A glutamate on a short stretch of helix, with a methionine and a leucine close by, sets a charge among the greasy side chains of this site. The target is a heavy-metal chelation domain-containing protein from Thermodesulfobacteriota, and the binder is a 126-residue nanobody. All structures and outcomes here are computed, and none comes from an experiment.

Target sequence: MMNQPELLRGLLRDLDQITDHEVHEIIAGDCGHLVAVDSARMGIASWALHHPVPARELPLPGAAKSAKDLAQSLLSEDPMEATLGLACLNSMLPPPPLQKLRAIKAQDLILRYGRGKNVAVIGHFPFVAKLGGEFNQFSVLEKSPRPGDLHAEQAPNVLPSADLVAISATTLANGTLAEILAWCSPSAMKILLGPSTPLTPTLFVYGINILAGCLVENRGLVKQGILTGRSFKQLQGIRHVVWEM

Starting nanobody: EVQLVESGGGLVQAGGSLRLFCAASGFTVSYFLMAWLRQAPGKRREWVATIWVSGITNYADSVKDRFTISRDNAKNTVSLQMNSLKPEDTAIYFCARLGFGVINGRLVYKIDNGYWGQGTQVTVSS

In silico complex, binder last:
Amino acid sequence: MMNQPELLRGLLRDLDQITDHEVHEIIAGDCGHLVAVDSARMGIASWALHHPVPARELPLPGAAKSAKDLAQSLLSEDPMEATLGLACLNSMLPPPPLQKLRAIKAQDLILRYGRGKNVAVIGHFPFVAKLGGEFNQFSVLEKSPRPGDLHAEQAPNVLPSADLVAISATTLANGTLAEILAWCSPSAMKILLGPSTPLTPTLFVYGINILAGCLVENRGLVKQGILTGRSFKQLQGIRHVVWEM
Amino acid sequence: EVQLVESGGGLVQAGGSLRLFCAASGFTVSYFLMAWLRQAPGKRREWVATIWVSGITNYADSVKDRFTISRDNAKNTVSLQMNSLKPEDTAIYFCARLGFGVINGRLVYKIDNGYWGQGTQVTVSS
Repeated sequence: MMNQPELLRGLLRDLDQITDHEVHEIIAGDCGHLVAVDSARMGIASWALHHPVPARELPLPGAAKSAKDLAQSLLSEDPMEATLGLACLNSMLPPPPLQKLRAIKAQDLILRYGRGKNVAVIGHFPFVAKLGGEFNQFSVLEKSPRPGDLHAEQAPNVLPSADLVAISATTLANGTLAEILAWCSPSAMKILLGPSTPLTPTLFVYGINILAGCLVENRGLVKQGILTGRSFKQLQGIRHVVWEM
Repeated sequence: EVQLVESGGGLVQAGGSLRLFCAASGFTVSYFLMAWLRQAPGKRREWVATIWVSGITNYADSVKDRFTISRDNAKNTVSLQMNSLKPEDTAIYFCARLGFGVINGRLVYKIDNGYWGQGTQVTVSS
């Protein structure tokens, strides 16, 4: 059974054959939920926290010179540091071949594959909740449940019987993805989604079937959106993409 | 439970050397940003050195080229080799596990009081 550090090391090995790049910029907003790293390309990830925490300022002494080195922060058990490493990993991964990417919305795939079936969601995706009536069973699992949600502790009770599981890519940074995958049925359709999603076939080897993420097309628009606190839904300068195994 | 225990401090003549050790329990040092901080009498705590998960190291200008931070992942320890010590290096030295924060759109280290040890005294006589 692959544990979280082994899963993350496998993702980092995708960079082994890639020429290193300097980290040109790290972009984060005070109240936003996104961070970006500009190295080979621009990569994005979602913060695990929703607001700044008071901290004594110790300036980061120089940007990391090596993007491959900064990406190793993905192995951190601090979710903020891991999120920075994840954005850096995404900035270094080669873009997938465009012919393998679909410009379809993740909600349409969840409906297509989940209609009449048992669907579980790890994380909160309002667009999926609207579709709940189309499913045989619909479960939303959250660490901070809203009305109608199940607490994340219920995952071992729900996931073994789910036919489709939609998983937030923030589970890479918060240390929970490997455990979630271990509870899923081997036959379940597993979707990893959100701005943090690495677009790499290594995730297919781990038993994920669909990657729903984004590509940065305009650095300036992404930077401005992050600095001004726009959400992923509001962010301009990205293309939403789906890579189906 | 997270614990950090510093050792290796003492009295040393100017120009001498000391090696500090930090034993960590309750977490794995190679999975976190680890640092040494110091506090001289009557002064605020200041950053000395960091070691990233990747192994990248950074140093305060006042100690650069004299101090070396390292870690031993098998023993779950962080060390600080201090050479060419000066009287102004006199301080209590703390091992810390740092996090990240964002202030005014900038990424900063976050010092958390729950993630540092009691410290070890280093005294450098002239």

Numbering runs sequentially along each chain, with no antibody scheme, which makes that glutamate the target's E81. Edits are always in the binder, and each design is compared with the parent sequence, meaning the best one so far.

The first design is L to T at position 33 in CDR1, where the leucine hydrogen bonds to target E81 through its backbone. Grafting this edit onto the parent sequence is predicted to improve its grip on the target. T33 also hydrogen bonds to E81, and a small hydroxyl-bearing side chain plausibly suits a carboxylate better than a hydrocarbon does. Elsewhere, binder R106 gains a salt bridge with target E57, while a few packing contacts go. T33 is carried forward.

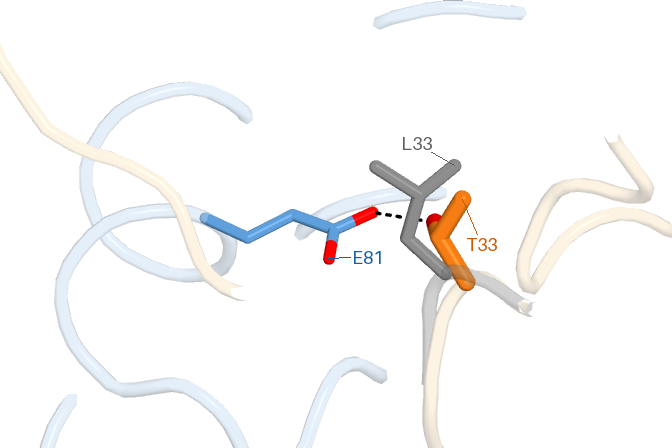
L to T at position 33 beside target E81, with the old side chain gray, the new one orange and the target blue. The close-ups each come from a single predicted structure, whose polar contacts are dashed; the discussion ignores those that don't recur across predictions.

Next come S to D at position 54 and G to Y at position 105. In CDR2, S54 only grazes target D69 and Q72, while the backbone of G105 in CDR3 hydrogen bonds to target D30. The pair is expected to impair binding severely. No reliable complex emerges, so there are no new contacts to read. An acid near D69 could be repelled, and a ring could crowd the D30 loop, but the two effects can't be separated.

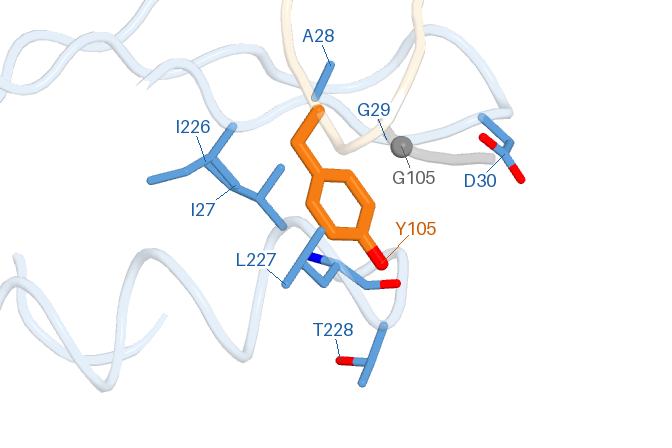
G to Y at position 105, laid onto the parent's pose near target A28, G29 and D30.

Another design combines Y to F at position 31 with L to D at position 107. Y31 in CDR1 rests against target E77 and shares a backbone hydrogen bond with it, and L107 in CDR3 sits on target L60 and L84. Against the parent sequence, this combination loses on predicted binding by a wide margin. Its placement is uncertain. I suspect the charge among leucines more than the missing hydroxyl, though this design alone can't say.

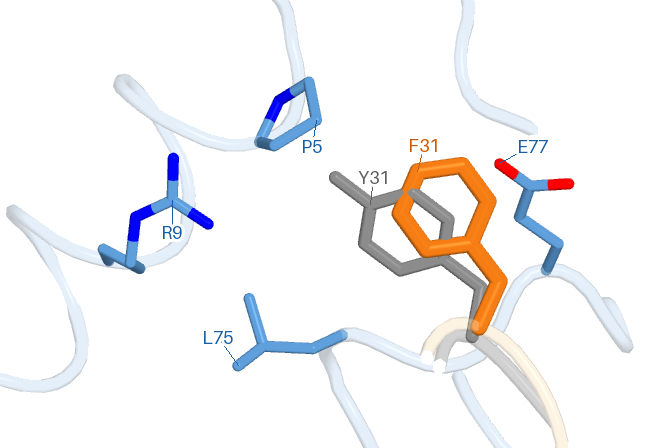
Y to F at position 31, overlaid on the parent's pose with target P5, R9, L75 and E77.

L to E at position 107 changes only that leucine, the one touching target L60 and L84. The edit is expected to loosen the grip greatly, and the nanobody finds no convincing position. The likely reason is that a carboxylate pays heavily to shed its water, and a nonpolar patch offers nothing in return.

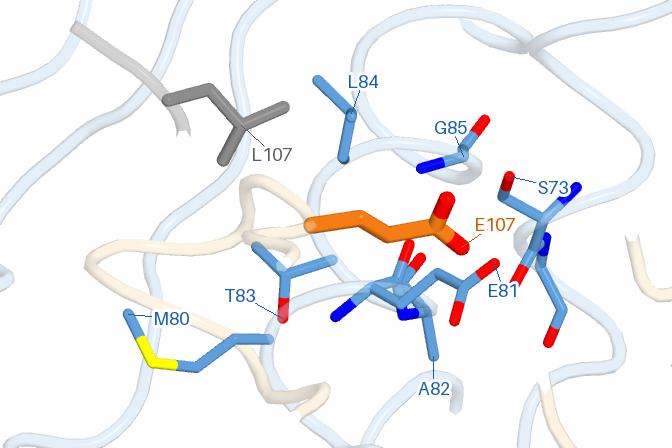
L to E at position 107, placed on the parent's pose with target M80, E81 and L84.

G to I at position 105 alters just the glycine whose backbone bonds to target D30. This is predicted to do great harm to binding. There is no dependable structure to inspect, but the turn may need glycine's small size or its unusual backbone angles. That would also fit the earlier design with tyrosine here.

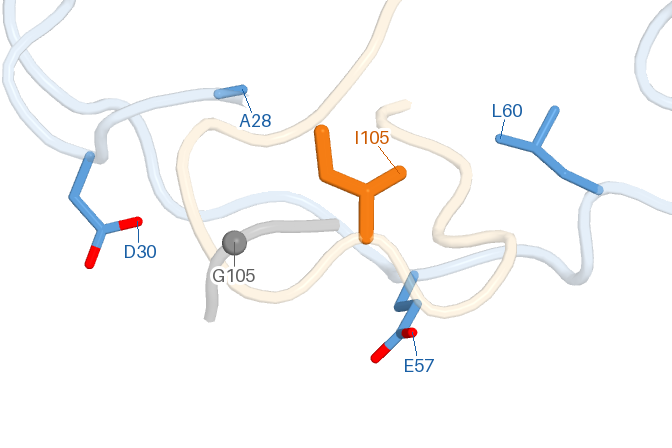
G to I at position 105, superimposed on the parent's pose near target A28, D30, E57 and L60.

Now take S to T at position 54 with F to G at position 100. The serine is at the fringe of target D69 and Q72, and F100 in CDR3 lies against target M80 and E81. This design loses heavily to the parent sequence on computed binding, and its bound arrangement is unresolved. Glycine removes a large nonpolar surface and makes the loop floppier, which seems the bigger disturbance, although the threonine may contribute.

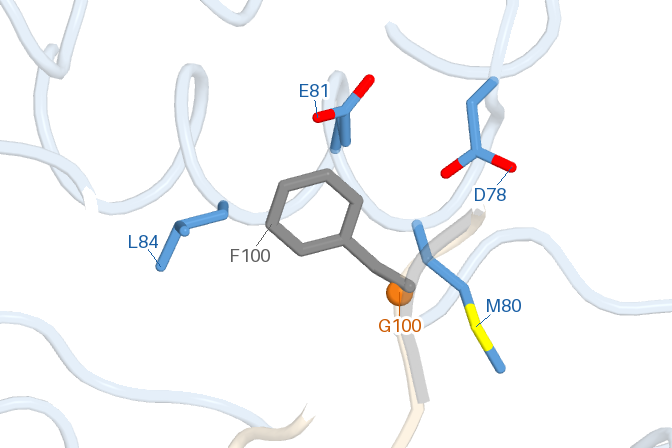
F to G at position 100, with target D78, M80, E81 and L84.

V to H at position 53 is paired with L to V at position 107. V53 in CDR2 nestles against target L75, S76 and E81, while L107 still meets target L60 and L84. Grafting both onto the parent sequence sharply weakens the predicted grip, leaving no trustworthy pose. Histidine may be too bulky or polar for its spot, valine may be too short to reach the leucines, or both.

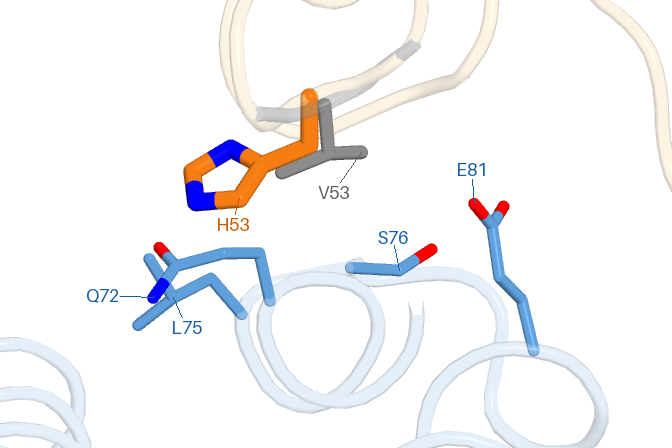
V to H at position 53, laid onto the parent's pose among target Q72, L75, S76 and E81.

N to L at position 58 changes a CDR2 residue that only brushes target P61 and G62. It is predicted to improve binding. The new leucine settles against P61, whose nonpolar ring presumably suits it better than an amide. Nearby, binder W52 picks up target L70 and L84, and the backbone of binder V53 bonds to target E81, though binder F32 leaves target D78. The edit joins T33 in the parent sequence.

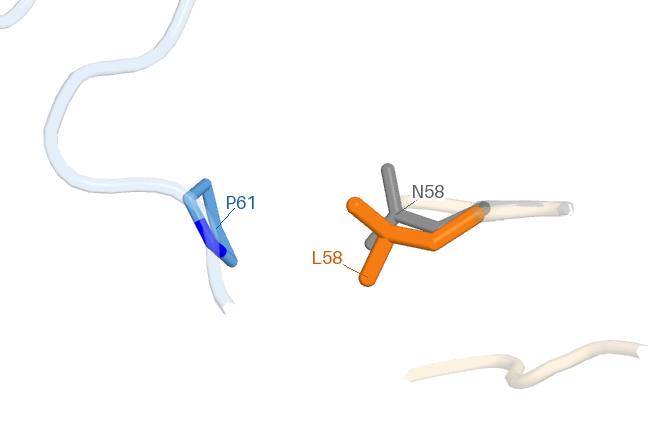
N to L at position 58 beside target P61, with the old binder laid onto the new pose.

Two CDR3 neighbors change together next: G to T at position 99 and F to L at position 100. G99 hardly reaches target D78, while F100 bonds to D78 through its backbone and leans on target M80 and E81. Against the parent sequence, the pair wins on predicted binding. T99 now rests on D78, and L100 keeps the phenylalanine's contacts while adding target L84, perhaps because a branched side chain fits the helix surface better than a flat ring. Binder Y109 gains a hydrogen bond to E81 and binder L98 meets target L58, although binder W52 gives up its recent gains. Both edits are carried forward, with the credit undivided.

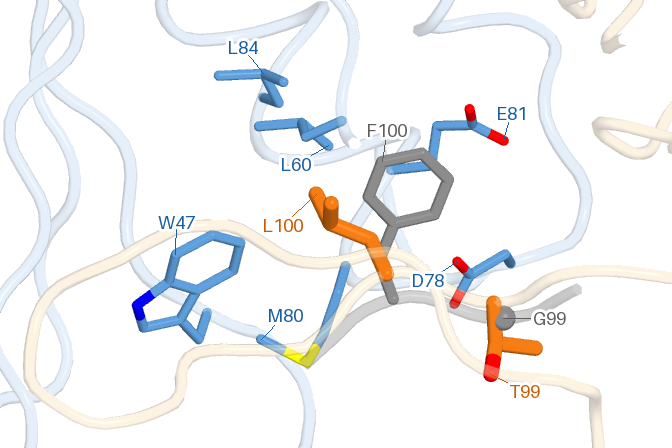
G to T at position 99 and F to L at position 100, with target D78, M80, E81 and L84.

L to F at position 100 puts the ring back while keeping T99. The leucine it replaces touches target M80, E81 and L84 and has the backbone bond to D78. The modelled grip becomes much looser. F100 retains all of those but L84, and the salt bridge from binder R106 to target E57 disappears, along with some other CDR3 packing. So leucine itself matters, at least beside T99, possibly because it lets the whole loop seat better.

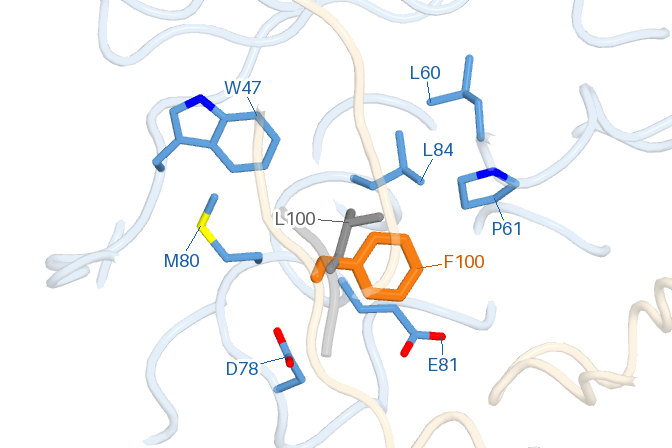
L to F at position 100, with target W47, L60, D78, M80, E81 and L84.

L to D at position 107 is now made alone, on a parent sequence in which the leucine contacts target I26, W47, L60 and L84. It is expected to impair binding drastically, and no credible complex forms in the model. As with glutamate, burying an acid in a hydrophobic pocket is the natural explanation, and here no edit at position 31 shares the blame.

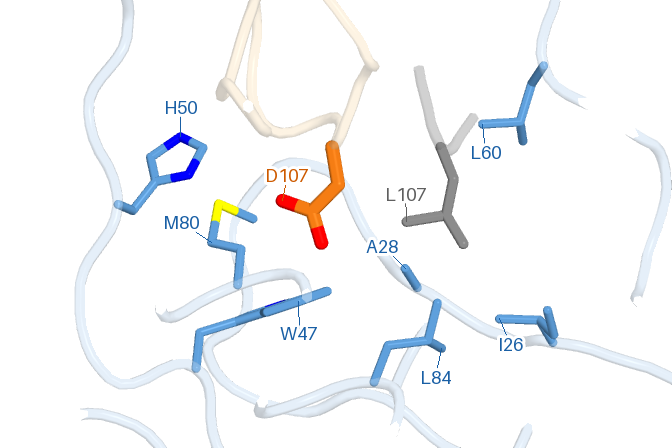
L to D at position 107, overlaid on the parent's pose among target I26, W47, L60 and L84.

L to V at position 98 shortens a CDR3 side chain that touches target L58. Against the parent sequence, it is predicted to lose on binding. V98 no longer reaches that leucine and merely skims target D78. Binder L107 also loses target L84, and binder Y109 loses target E81, which suggests that the longer side chain helps brace the loop.

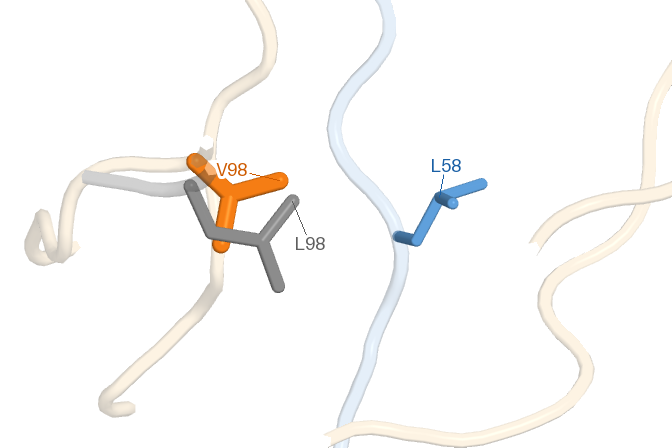
L to V at position 98, next to target L58.

T to I at position 33 comes with L to F at position 98. The threonine hydrogen bonds to target E81, and the leucine lies on target L58. Together the edits are predicted to cost much of the grip, with no clear pose to examine. Isoleucine has no hydroxyl to offer E81, and phenylalanine may overfill the leucine's space. Either could be responsible.

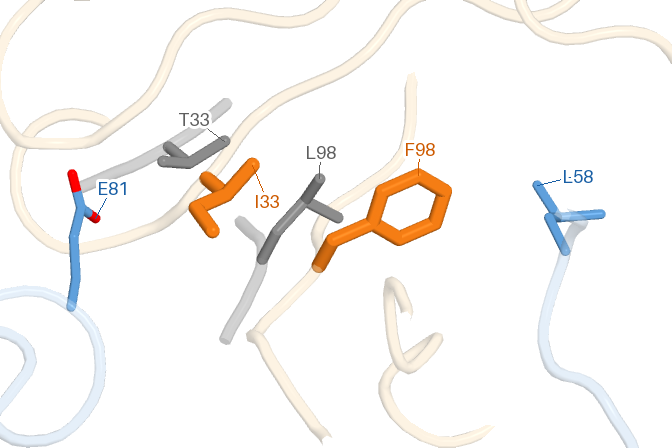
T to I at position 33 and L to F at position 98, with target E81 and L58.

Y to A at position 31 trims a residue that touches target P5 and E77, hydrogen bonds to target R9, and uses its backbone to bond to target S76 and E77. The edit makes little difference to computed binding. A31 loses P5 and R9 but keeps the backbone bonds and the E77 contact, so the main chain seems to do the useful work. The parent sequence keeps Y31.

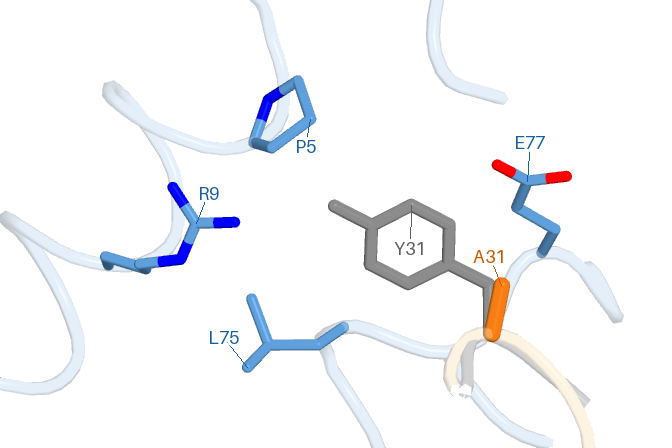
Y to A at position 31, with target P5, R9, L75 and E77.

Y to P at position 109 replaces a CDR3 residue that pairs backbone to backbone with target L58, lies against target L60, P61 and E81, and hydrogen bonds to E81. It loses to the parent sequence on predicted binding by a long way. In the model, P109 keeps the backbone bond and touches target L58, P59 and L60, but it reaches neither P61 nor E81. Losing the tyrosine's span from the loop to the helix is a plausible cause, and proline's rigidity may add to it.

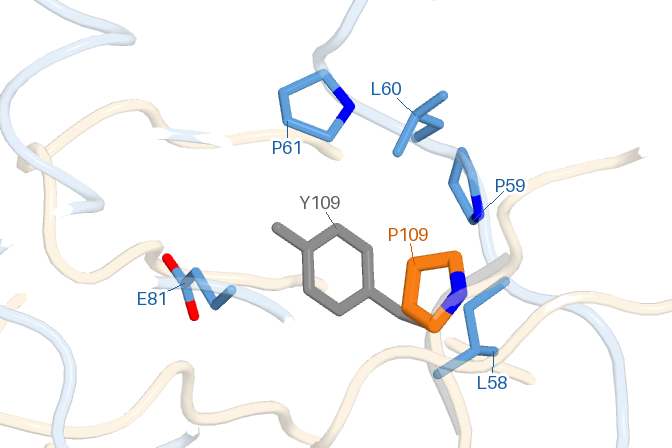
Y to P at position 109, with target L58, P59, L60, P61 and E81.

The best design overall carries T33, L58, T99 and L100. It is predicted to bind far better than the start, and its interface is modelled with confidence.

Its sequence: EVQLVESGGGLVQAGGSLRLFCAASGFTVSYFTMAWLRQAPGKRREWVATIWVSGITLYADSVKDRFTISRDNAKNTVSLQMNSLKPEDTAIYFCARLTLGVINGRLVYKIDNGYWGQGTQVTVSS

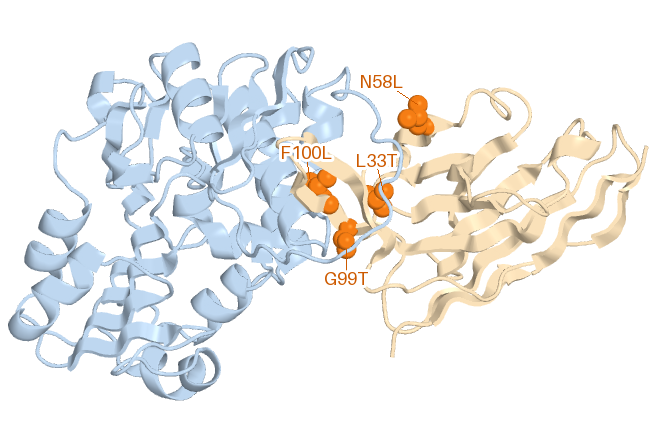
The whole final complex, with the target pale blue, the binder pale orange and the side chains that differ from the start as orange spheres.

For this target, the predictions favor a binder with well-fitted aliphatic side chains on the nonpolar surfaces. That means leucine at position 107 in the pocket of target I26, W47, L60 and L84, at 100 against target M80 and L84, at 98 on target L58, and at 58 on target P61. They also favor hydroxyl partners for target E81, supplied by binder T33 and Y109, and glycine at position 105 beside target D30. Binder T99 is present but has no demonstrated benefit of its own, and the ring at position 31 looks dispensable. The predictions argue against an acid at 107, bulk at 105, proline at 109, valine at 98, and phenylalanine at 100 alongside T99.